# Mutating a nanobody against proteasome assembly chaperone 3

The surface this nanobody covers on proteasome assembly chaperone 3, from Cryptococcaceae, is mostly loop: a proline-rich stretch bearing a phenylalanine, a neighbouring pair of aspartates, and the end of a helix with the turn that follows it. All structures and binding effects here are computed, with none measured experimentally.

Target sequence: MSSLLEESHPAQSVSNISATSKPPAPPPSPIRTYTLRRDICAVPTDLLIQTFDDRVLVIVTQSGKVGCLTQATLPQFTPLPTPPPPSQDLQQIPPHLQILSILPPPPPQTTLTPLLGSPPQQALHELYVSQIATLVWWALQTSGEARKGVVVGLALKREKGEGRADEDGEEEGLVEKERERYAGILDLVSQWPGSGE

Starting nanobody (VHH): QVQLVETGGGLVQAGGSLRLSCVASGGTSSIDAMGWFRQAPGKERDFVAGINVKDGTTYYQDSVKGRFTISRDNAKNTVYLQMNSLKPEDTAVYYCKADLLVDPGTGYYKAVWGRGTLVTVSS

Modelled complex:
Amino acid sequence: MSSLLEESHPAQSVSNISATSKPPAPPPSPIRTYTLRRDICAVPTDLLIQTFDDRVLVIVTQSGKVGCLTQATLPQFTPLPTPPPPSQDLQQIPPHLQILSILPPPPPQTTLTPLLGSPPQQALHELYVSQIATLVWWALQTSGEARKGVVVGLALKREKGEGRADEDGEEEGLVEKERERYAGILDLVSQWPGSGE
Amino acid sequence: QVQLVETGGGLVQAGGSLRLSCVASGGTSSIDAMGWFRQAPGKERDFVAGINVKDGTTYYQDSVKGRFTISRDNAKNTVYLQMNSLKPEDTAVYYCKADLLVDPGTGYYKAVWGRGTLVTVSS
């Protein structure tokens, strides 16, 4: 038995005739799973996307447990907004923030439904959920899959304890760090190619 | 099993018109919506137009609004795409898609695709 994990050879010096002489294997489990890990602003960040028959679950964790789940839904065939055209200033945007200039805006028909728990920062949470769902819907559409409800759970690391008024205050350092984290998480989600039905 | 067959593709001059047809067969009562996507060479598949089977609501991508019209003939289980004022950038393989409502209780949909029909718009 030889097992080659290098990207140079797909194929199996141990060629089998099973695909040509036997019925194909049963289809895979209905729960398809995608994982990706990346450091975002020096914080290890895990993405989990699981595809069920009727929903896509998206979990992003940096620390702690997911304390709330929110569902985003959109009717079938409601058009997804296209990403904005690249501005001529795109070259002046640092590479790690460039995703923000090309995000498709969430459709105004998006419905958010709390399923479990309460987020500590409701407006920020809803921004993540609606934008993550929009990226998921684009990936499903591009891969030719039917649109599904998207359930999002976040467990993100905060720099300071609760009670900071950073959402009311305009501290440049805190606003920019939040913007960098937002961009990094959305770039991570954007790597998902769809479930591969 | 639902199957979709597209017809009506071909070569047309810029400014011209073409009408695509998509005939659905098999268990068509499960179809909730039908529509058209297209894929140009080297590009990803892109939404063109859709129609909800129950209430007739139509949807269009911005780039085709005012030029393309989707319609449906319920008696023939057929969806049409009338394409007017065609441009070279409309050149693509056009695919019919149906969204089947498998379980209304959970909102589970399954996609079915046709094989596609080529539309070439020459300048």

Numbering runs sequentially along each chain and follows no antibody scheme. At the start, the binder's Ala33, Phe37, Phe47, Tyr59, Lys97 and Asp99 surround target Phe77. Its CDR3 also reaches target Asp53, Asp54, Gln76 and Ala146, while framework residues Glu44 and Trp113 hydrogen-bond to target Thr142 and Gly144, respectively. Each step mutates the parent sequence, meaning the best design so far. Mutations are always in the binder.

## Step 1: Tyr109→Leu

In the Tyr109→Leu variant, the binder's predicted hold on the target is much weaker. Tyr109, in CDR3, rests against target Gln76, whereas the leucine variant cannot be placed reliably. Leucine lacks the ring and hydroxyl, but that may matter only in this sequence context. The parent sequence stays.

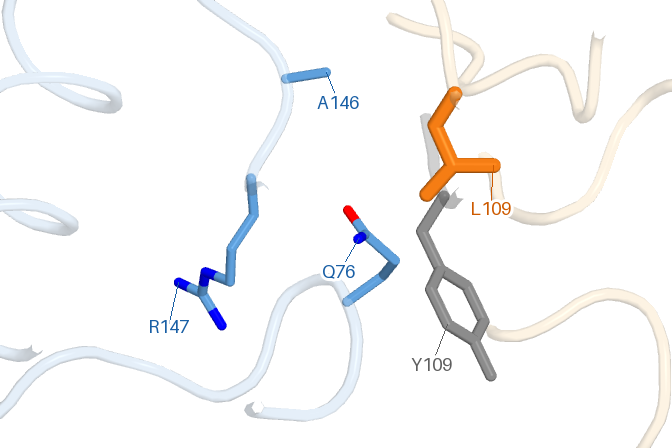
Tyr109→Leu near target Gln76, Ala146 and Arg147, with the old side chain gray, the new one orange and target residues blue. Here and below, any dashes link polar atoms that lie close in one sampled model; only those that persist from model to model count as bonds in the text.

## Step 2: Lys97→Tyr

As a result of Lys97→Tyr, computed affinity decreases sharply. The lysine, at the base of CDR3, lies against target Phe77; with tyrosine, the binding arrangement becomes uncertain. A rigid ring may fit poorly where a flexible, positively charged chain sits. Lysine is kept.

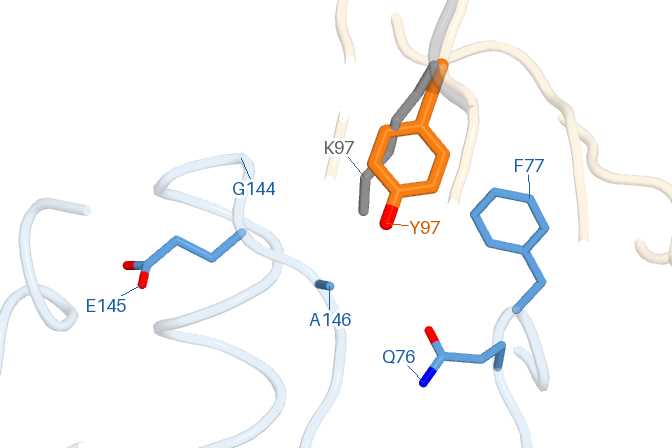
Lys97→Tyr, overlaid on the parent pose, near target Gln76, Phe77 and Glu145.

## Step 3: Thr106→Ser

Versus the parent sequence, the Thr106→Ser variant is predicted to be the weaker binder. CDR3's Thr106 contacts target Asp54, and no dependable pose emerges with serine. Since the hydroxyl survives, the missing methyl group may matter for contact or loop shape. Threonine stays.

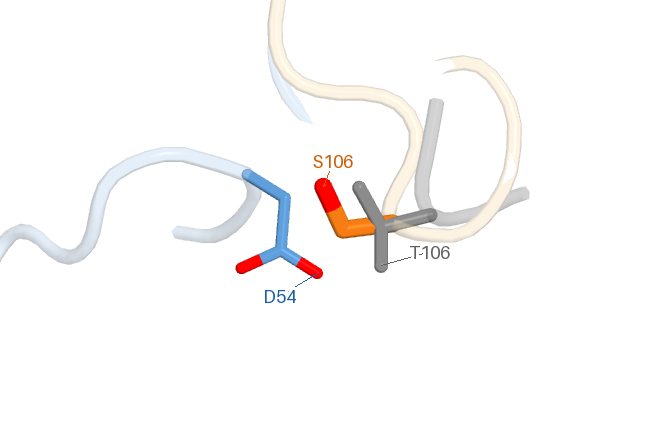
Thr106→Ser, overlaid on the parent pose, beside target Asp54.

## Step 4: Tyr108→Asp

With Tyr108→Asp, the modelled hold on the target is far weaker. This CDR3 tyrosine lies against target Asp53 and Asp54, and the variant has no well-defined placement. Aspartate removes a broad ring and brings negative charge toward an acidic patch, so repulsion is plausible. The mutation is dropped.

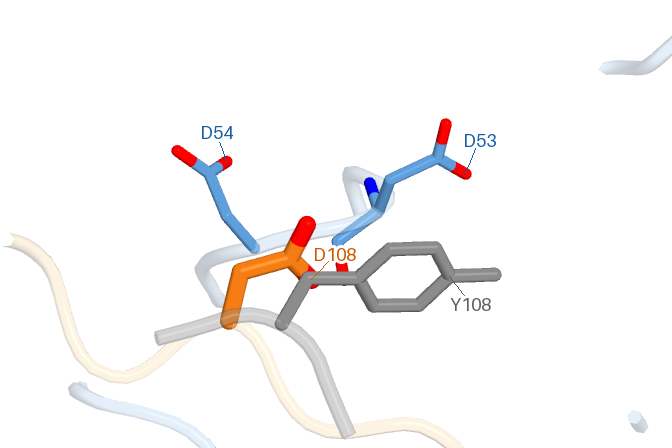
Tyr108→Asp beside target Asp53 and Asp54.

## Step 5: Gly107→Ser

Following Gly107→Ser, predicted affinity increases. The glycine only grazes target Asp54, and the serine only grazes target Arg55, but the backbone of binder Thr106 gains a hydrogen bond to that arginine. Serine is less flexible than glycine and may steady this part of CDR3. The variant becomes the parent sequence.

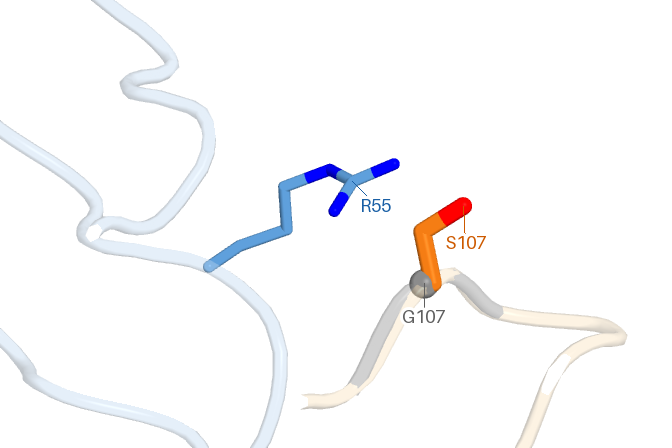
Gly107→Ser near target Arg55.

## Step 6: Lys110→Val

Against the new parent, the Lys110→Val variant is expected to bind much more weakly. Both side chains make only glancing contact with target Ala146, so the contacts do not explain the loss. Removing a charge or adding a branched residue could disturb CDR3. Lys110 is retained.

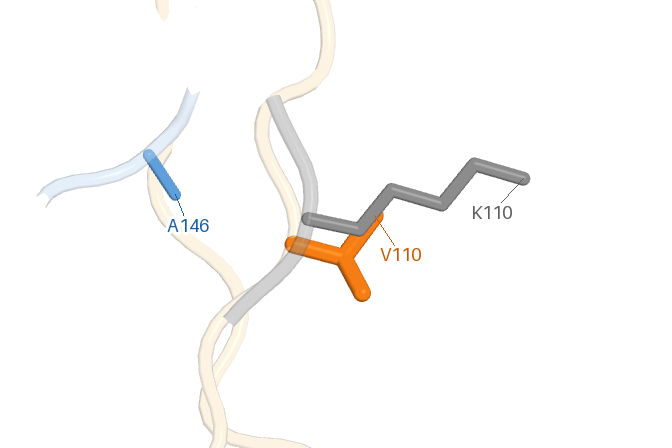
Lys110→Val near target Ala146.

## Step 7: Lys97→Arg

In the Lys97→Arg variant, the computed hold on the target is stronger. Arginine preserves the contact with target Phe77 and adds a hydrogen bond to the backbone of target Glu145. Unlike tyrosine, it keeps the flexible chain and positive charge, and its guanidinium group probably helps by reaching further. Arg97 joins Ser107 in the parent sequence.

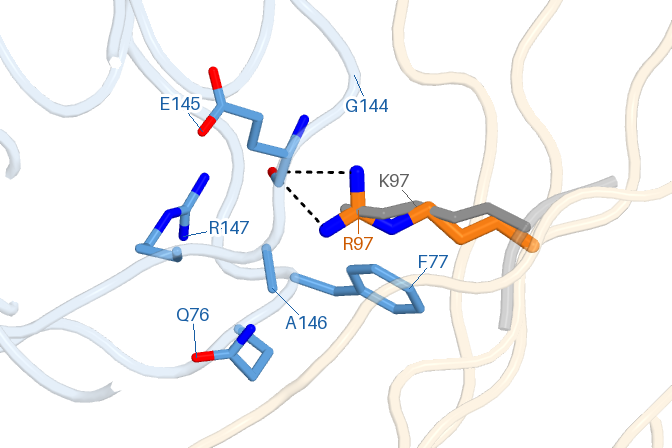
Lys97→Arg among target Gln76, Phe77, Gly144, Glu145 and Ala146.

## Step 8: Thr106→Gly

As a result of Thr106→Gly, modelled affinity decreases. Threonine touches target Asp54 and bonds through its backbone to target Arg55, while glycine makes no lasting contact. Together with the serine result, this suggests that threonine's branched side chain helps position the loop. The parent is unchanged.

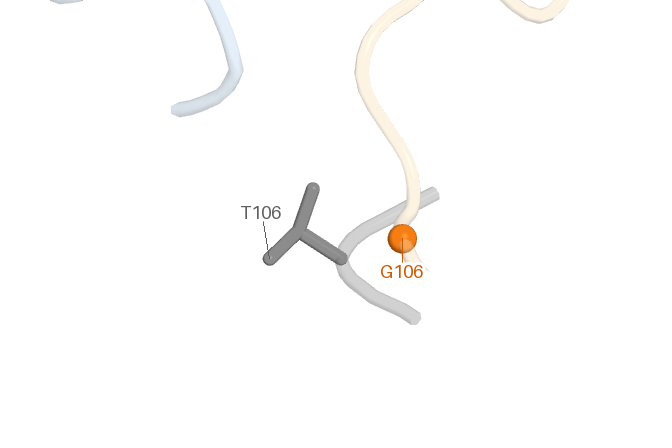
Thr106→Gly, with the parent overlaid on the variant's pose and no target residue near enough to draw.

## Step 9: Asp99→Trp + Thr106→Tyr

Versus the parent sequence, the Asp99→Trp + Thr106→Tyr variant is predicted to be by far the weaker binder. In the current parent, CDR3's Asp99 hydrogen-bonds to target Gln76 and touches Phe77, while Thr106 engages target Asp54 and Arg55. The variant cannot be positioned with certainty. Either large ring could crowd the interface, and their effects cannot be separated. Neither is kept.

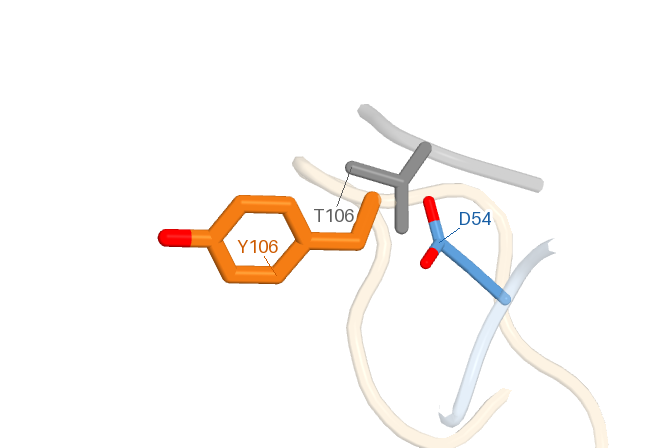
Thr106→Tyr, overlaid on the parent pose, beside target Asp54.

## Step 10: Asp99→His

With Asp99→His alone, the binder's expected hold is much weaker. The aspartate's contacts with target Gln76 and Phe77 give way to an unresolved binding mode. Histidine can hydrogen-bond too, but it is bulkier and lacks the negative charge, which suggests that a compact carboxylate suits this spot. Asp99 stays.

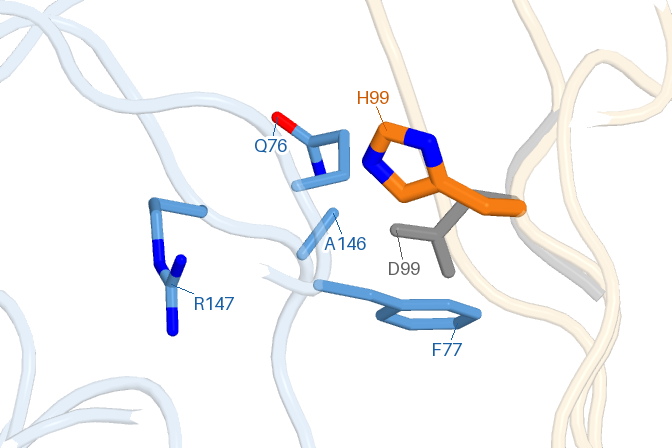
Asp99→His, overlaid on the parent pose, near target Gln76 and Phe77.

## Step 11: Ala111→His

After Ala111→His, computed affinity falls steeply. This CDR3 alanine sits against target Ala146, and the histidine variant finds no reliable orientation. Where one small residue meets another, there may be too little room for a ring. Alanine is kept.

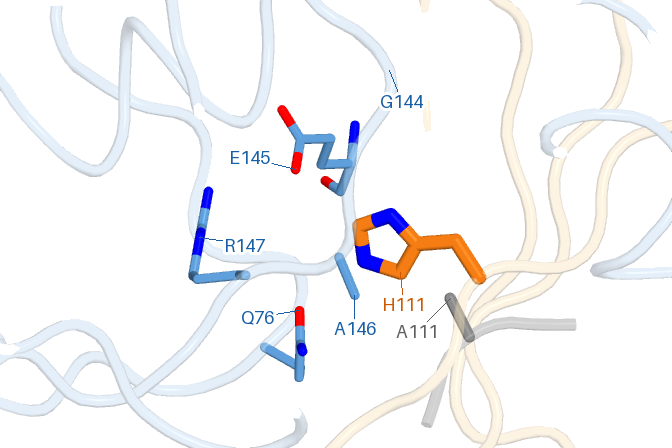
Ala111→His near target Gly144, Glu145, Ala146 and Arg147.

## Step 12: Tyr109→Lys

Compared with the parent, the Tyr109→Lys variant is modelled as a far weaker binder. Lysine forms a hydrogen bond to target Gln76, where tyrosine simply rests against it. However, binder Thr106 loses its backbone bond to target Arg55, and binder Tyr108 loses contact with target Asp54. One new hydrogen bond is evidently no guarantee of a better interface. The mutation is set aside.

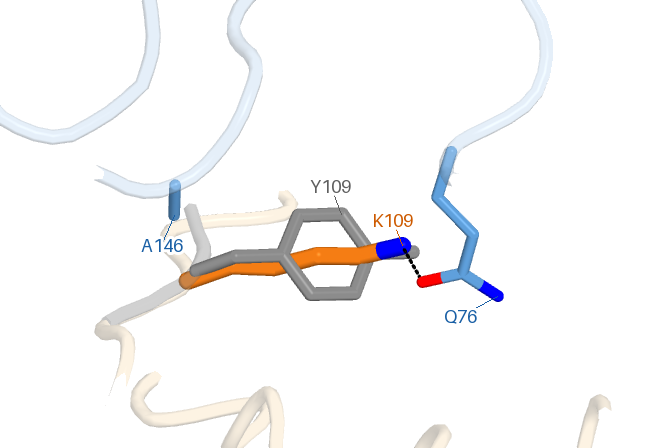
Tyr109→Lys near target Gln76 and Ala146, with the parent overlaid on the variant's pose.

## Step 13: Met34→Val + Tyr109→Leu

In the Met34→Val + Tyr109→Leu variant, the predicted hold on the target is stronger. Leucine takes over tyrosine's contact with target Gln76, and CDR1 position 34 just brushes target Phe77 before and after. The binder loses the Thr106 bond to target Arg55 and the Tyr108 contact with target Asp54, and its Asp99 no longer lies against target Phe77.

These contacts do not explain the gain. They also show that the losses in step 12 cannot alone account for that result. Leu109 fares poorly in step 1, but here it has Val34, Arg97 and Ser107 alongside it, so no single mutation can take the credit. Both mutations enter the parent sequence.

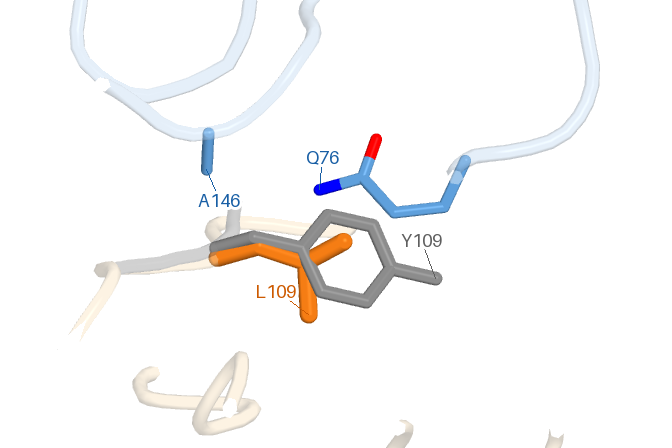
Tyr109→Leu near target Gln76 and Ala146, with the parent overlaid on the variant's pose.

## Step 14: Asp99→His + Ser107→Arg

As a result of Asp99→His + Ser107→Arg, expected affinity decreases greatly. In the parent, Asp99 bonds to target Gln76 and Ser107 skims target Asp54; the variant's placement is uncertain. Step 10 suggests that histidine could be enough to cause this, so little is learned about Arg107. Both are discarded.

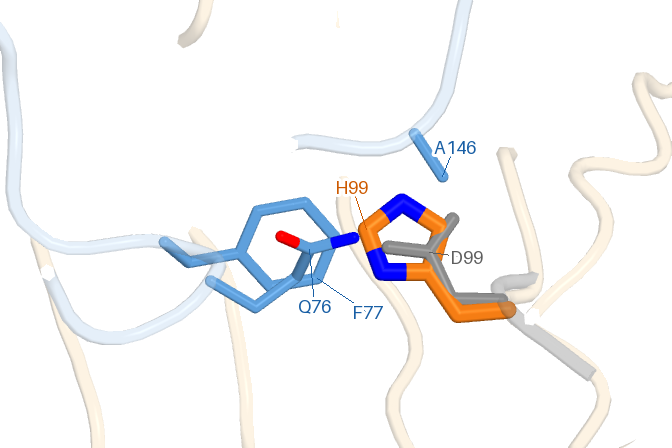
Asp99→His, overlaid on the parent pose, near target Gln76, Phe77 and Ala146.

## Step 15: Val102→Ala + Tyr108→Glu

Versus the parent sequence, the Val102→Ala + Tyr108→Glu variant is predicted to bind far more weakly. CDR3's Val102 has no persistent target contact, while Tyr108 touches target Asp53. The variant yields no trustworthy pose. Acid facing acid is again a likely cause, as in step 4, although Ala102 could also alter the loop. The parent stands.

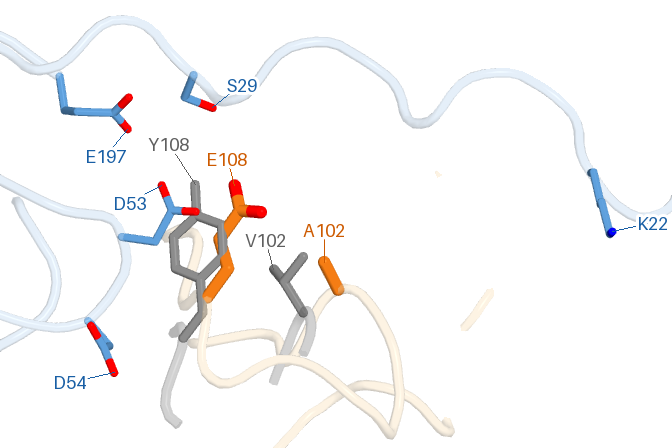
Val102→Ala + Tyr108→Glu, shown with target Lys22, Ser29, Asp53, Asp54 and Glu197.

## The resulting design

The best design comes from step 13 and carries Met34→Val + Lys97→Arg + Gly107→Ser + Tyr109→Leu. It is predicted to bind much more strongly than the starting nanobody, and its interface is modelled with confidence.

Final sequence: QVQLVETGGGLVQAGGSLRLSCVASGGTSSIDAVGWFRQAPGKERDFVAGINVKDGTTYYQDSVKGRFTISRDNAKNTVYLQMNSLKPEDTAVYYCRADLLVDPGTSYLKAVWGRGTLVTVSS

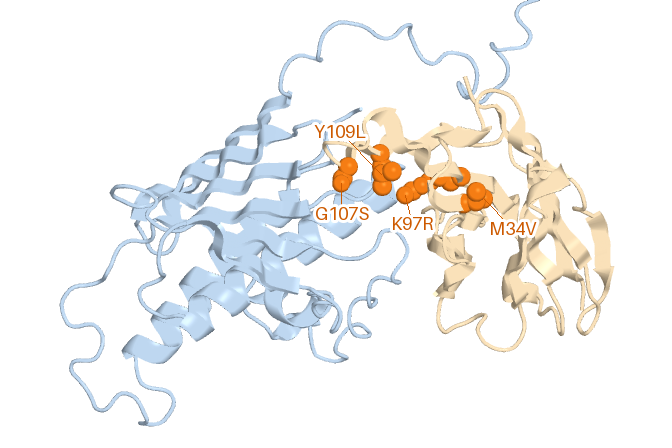
The final complex, with the target pale blue, the binder pale orange and side chains that differ from the start as orange spheres.

## What this target wants from a binder

The predictions favor enclosing target Phe77 with binder Ala33, Phe37, Phe47, Tyr59 and Arg97. Phe47 and Tyr59 also cover target Pro79, and Trp113 bonds to the backbone of target Gly144. Apart from position 97, these residues are never mutated, so their importance is inferred from contacts.

In CDR3, the predictions favor a long, positive side chain at 97, a compact acid at 99 to bond with target Gln76, and tyrosine at 108 against target Asp53. Leucine at 109 suits target Gln76 in the company of Val34, Arg97 and Ser107, but not in the starting sequence. Thr106, Ser107, Lys110 and Ala111 are preferred despite little direct contact in the final model, perhaps because they shape the loop. The hydrogen bonds gained to target Arg55 and Glu145 are absent from that model, so neither appears essential.

The predictions argue against rings at binder positions 97, 99 and 111, acids at 108, smaller residues at 106, lysine at 109 and valine at 110.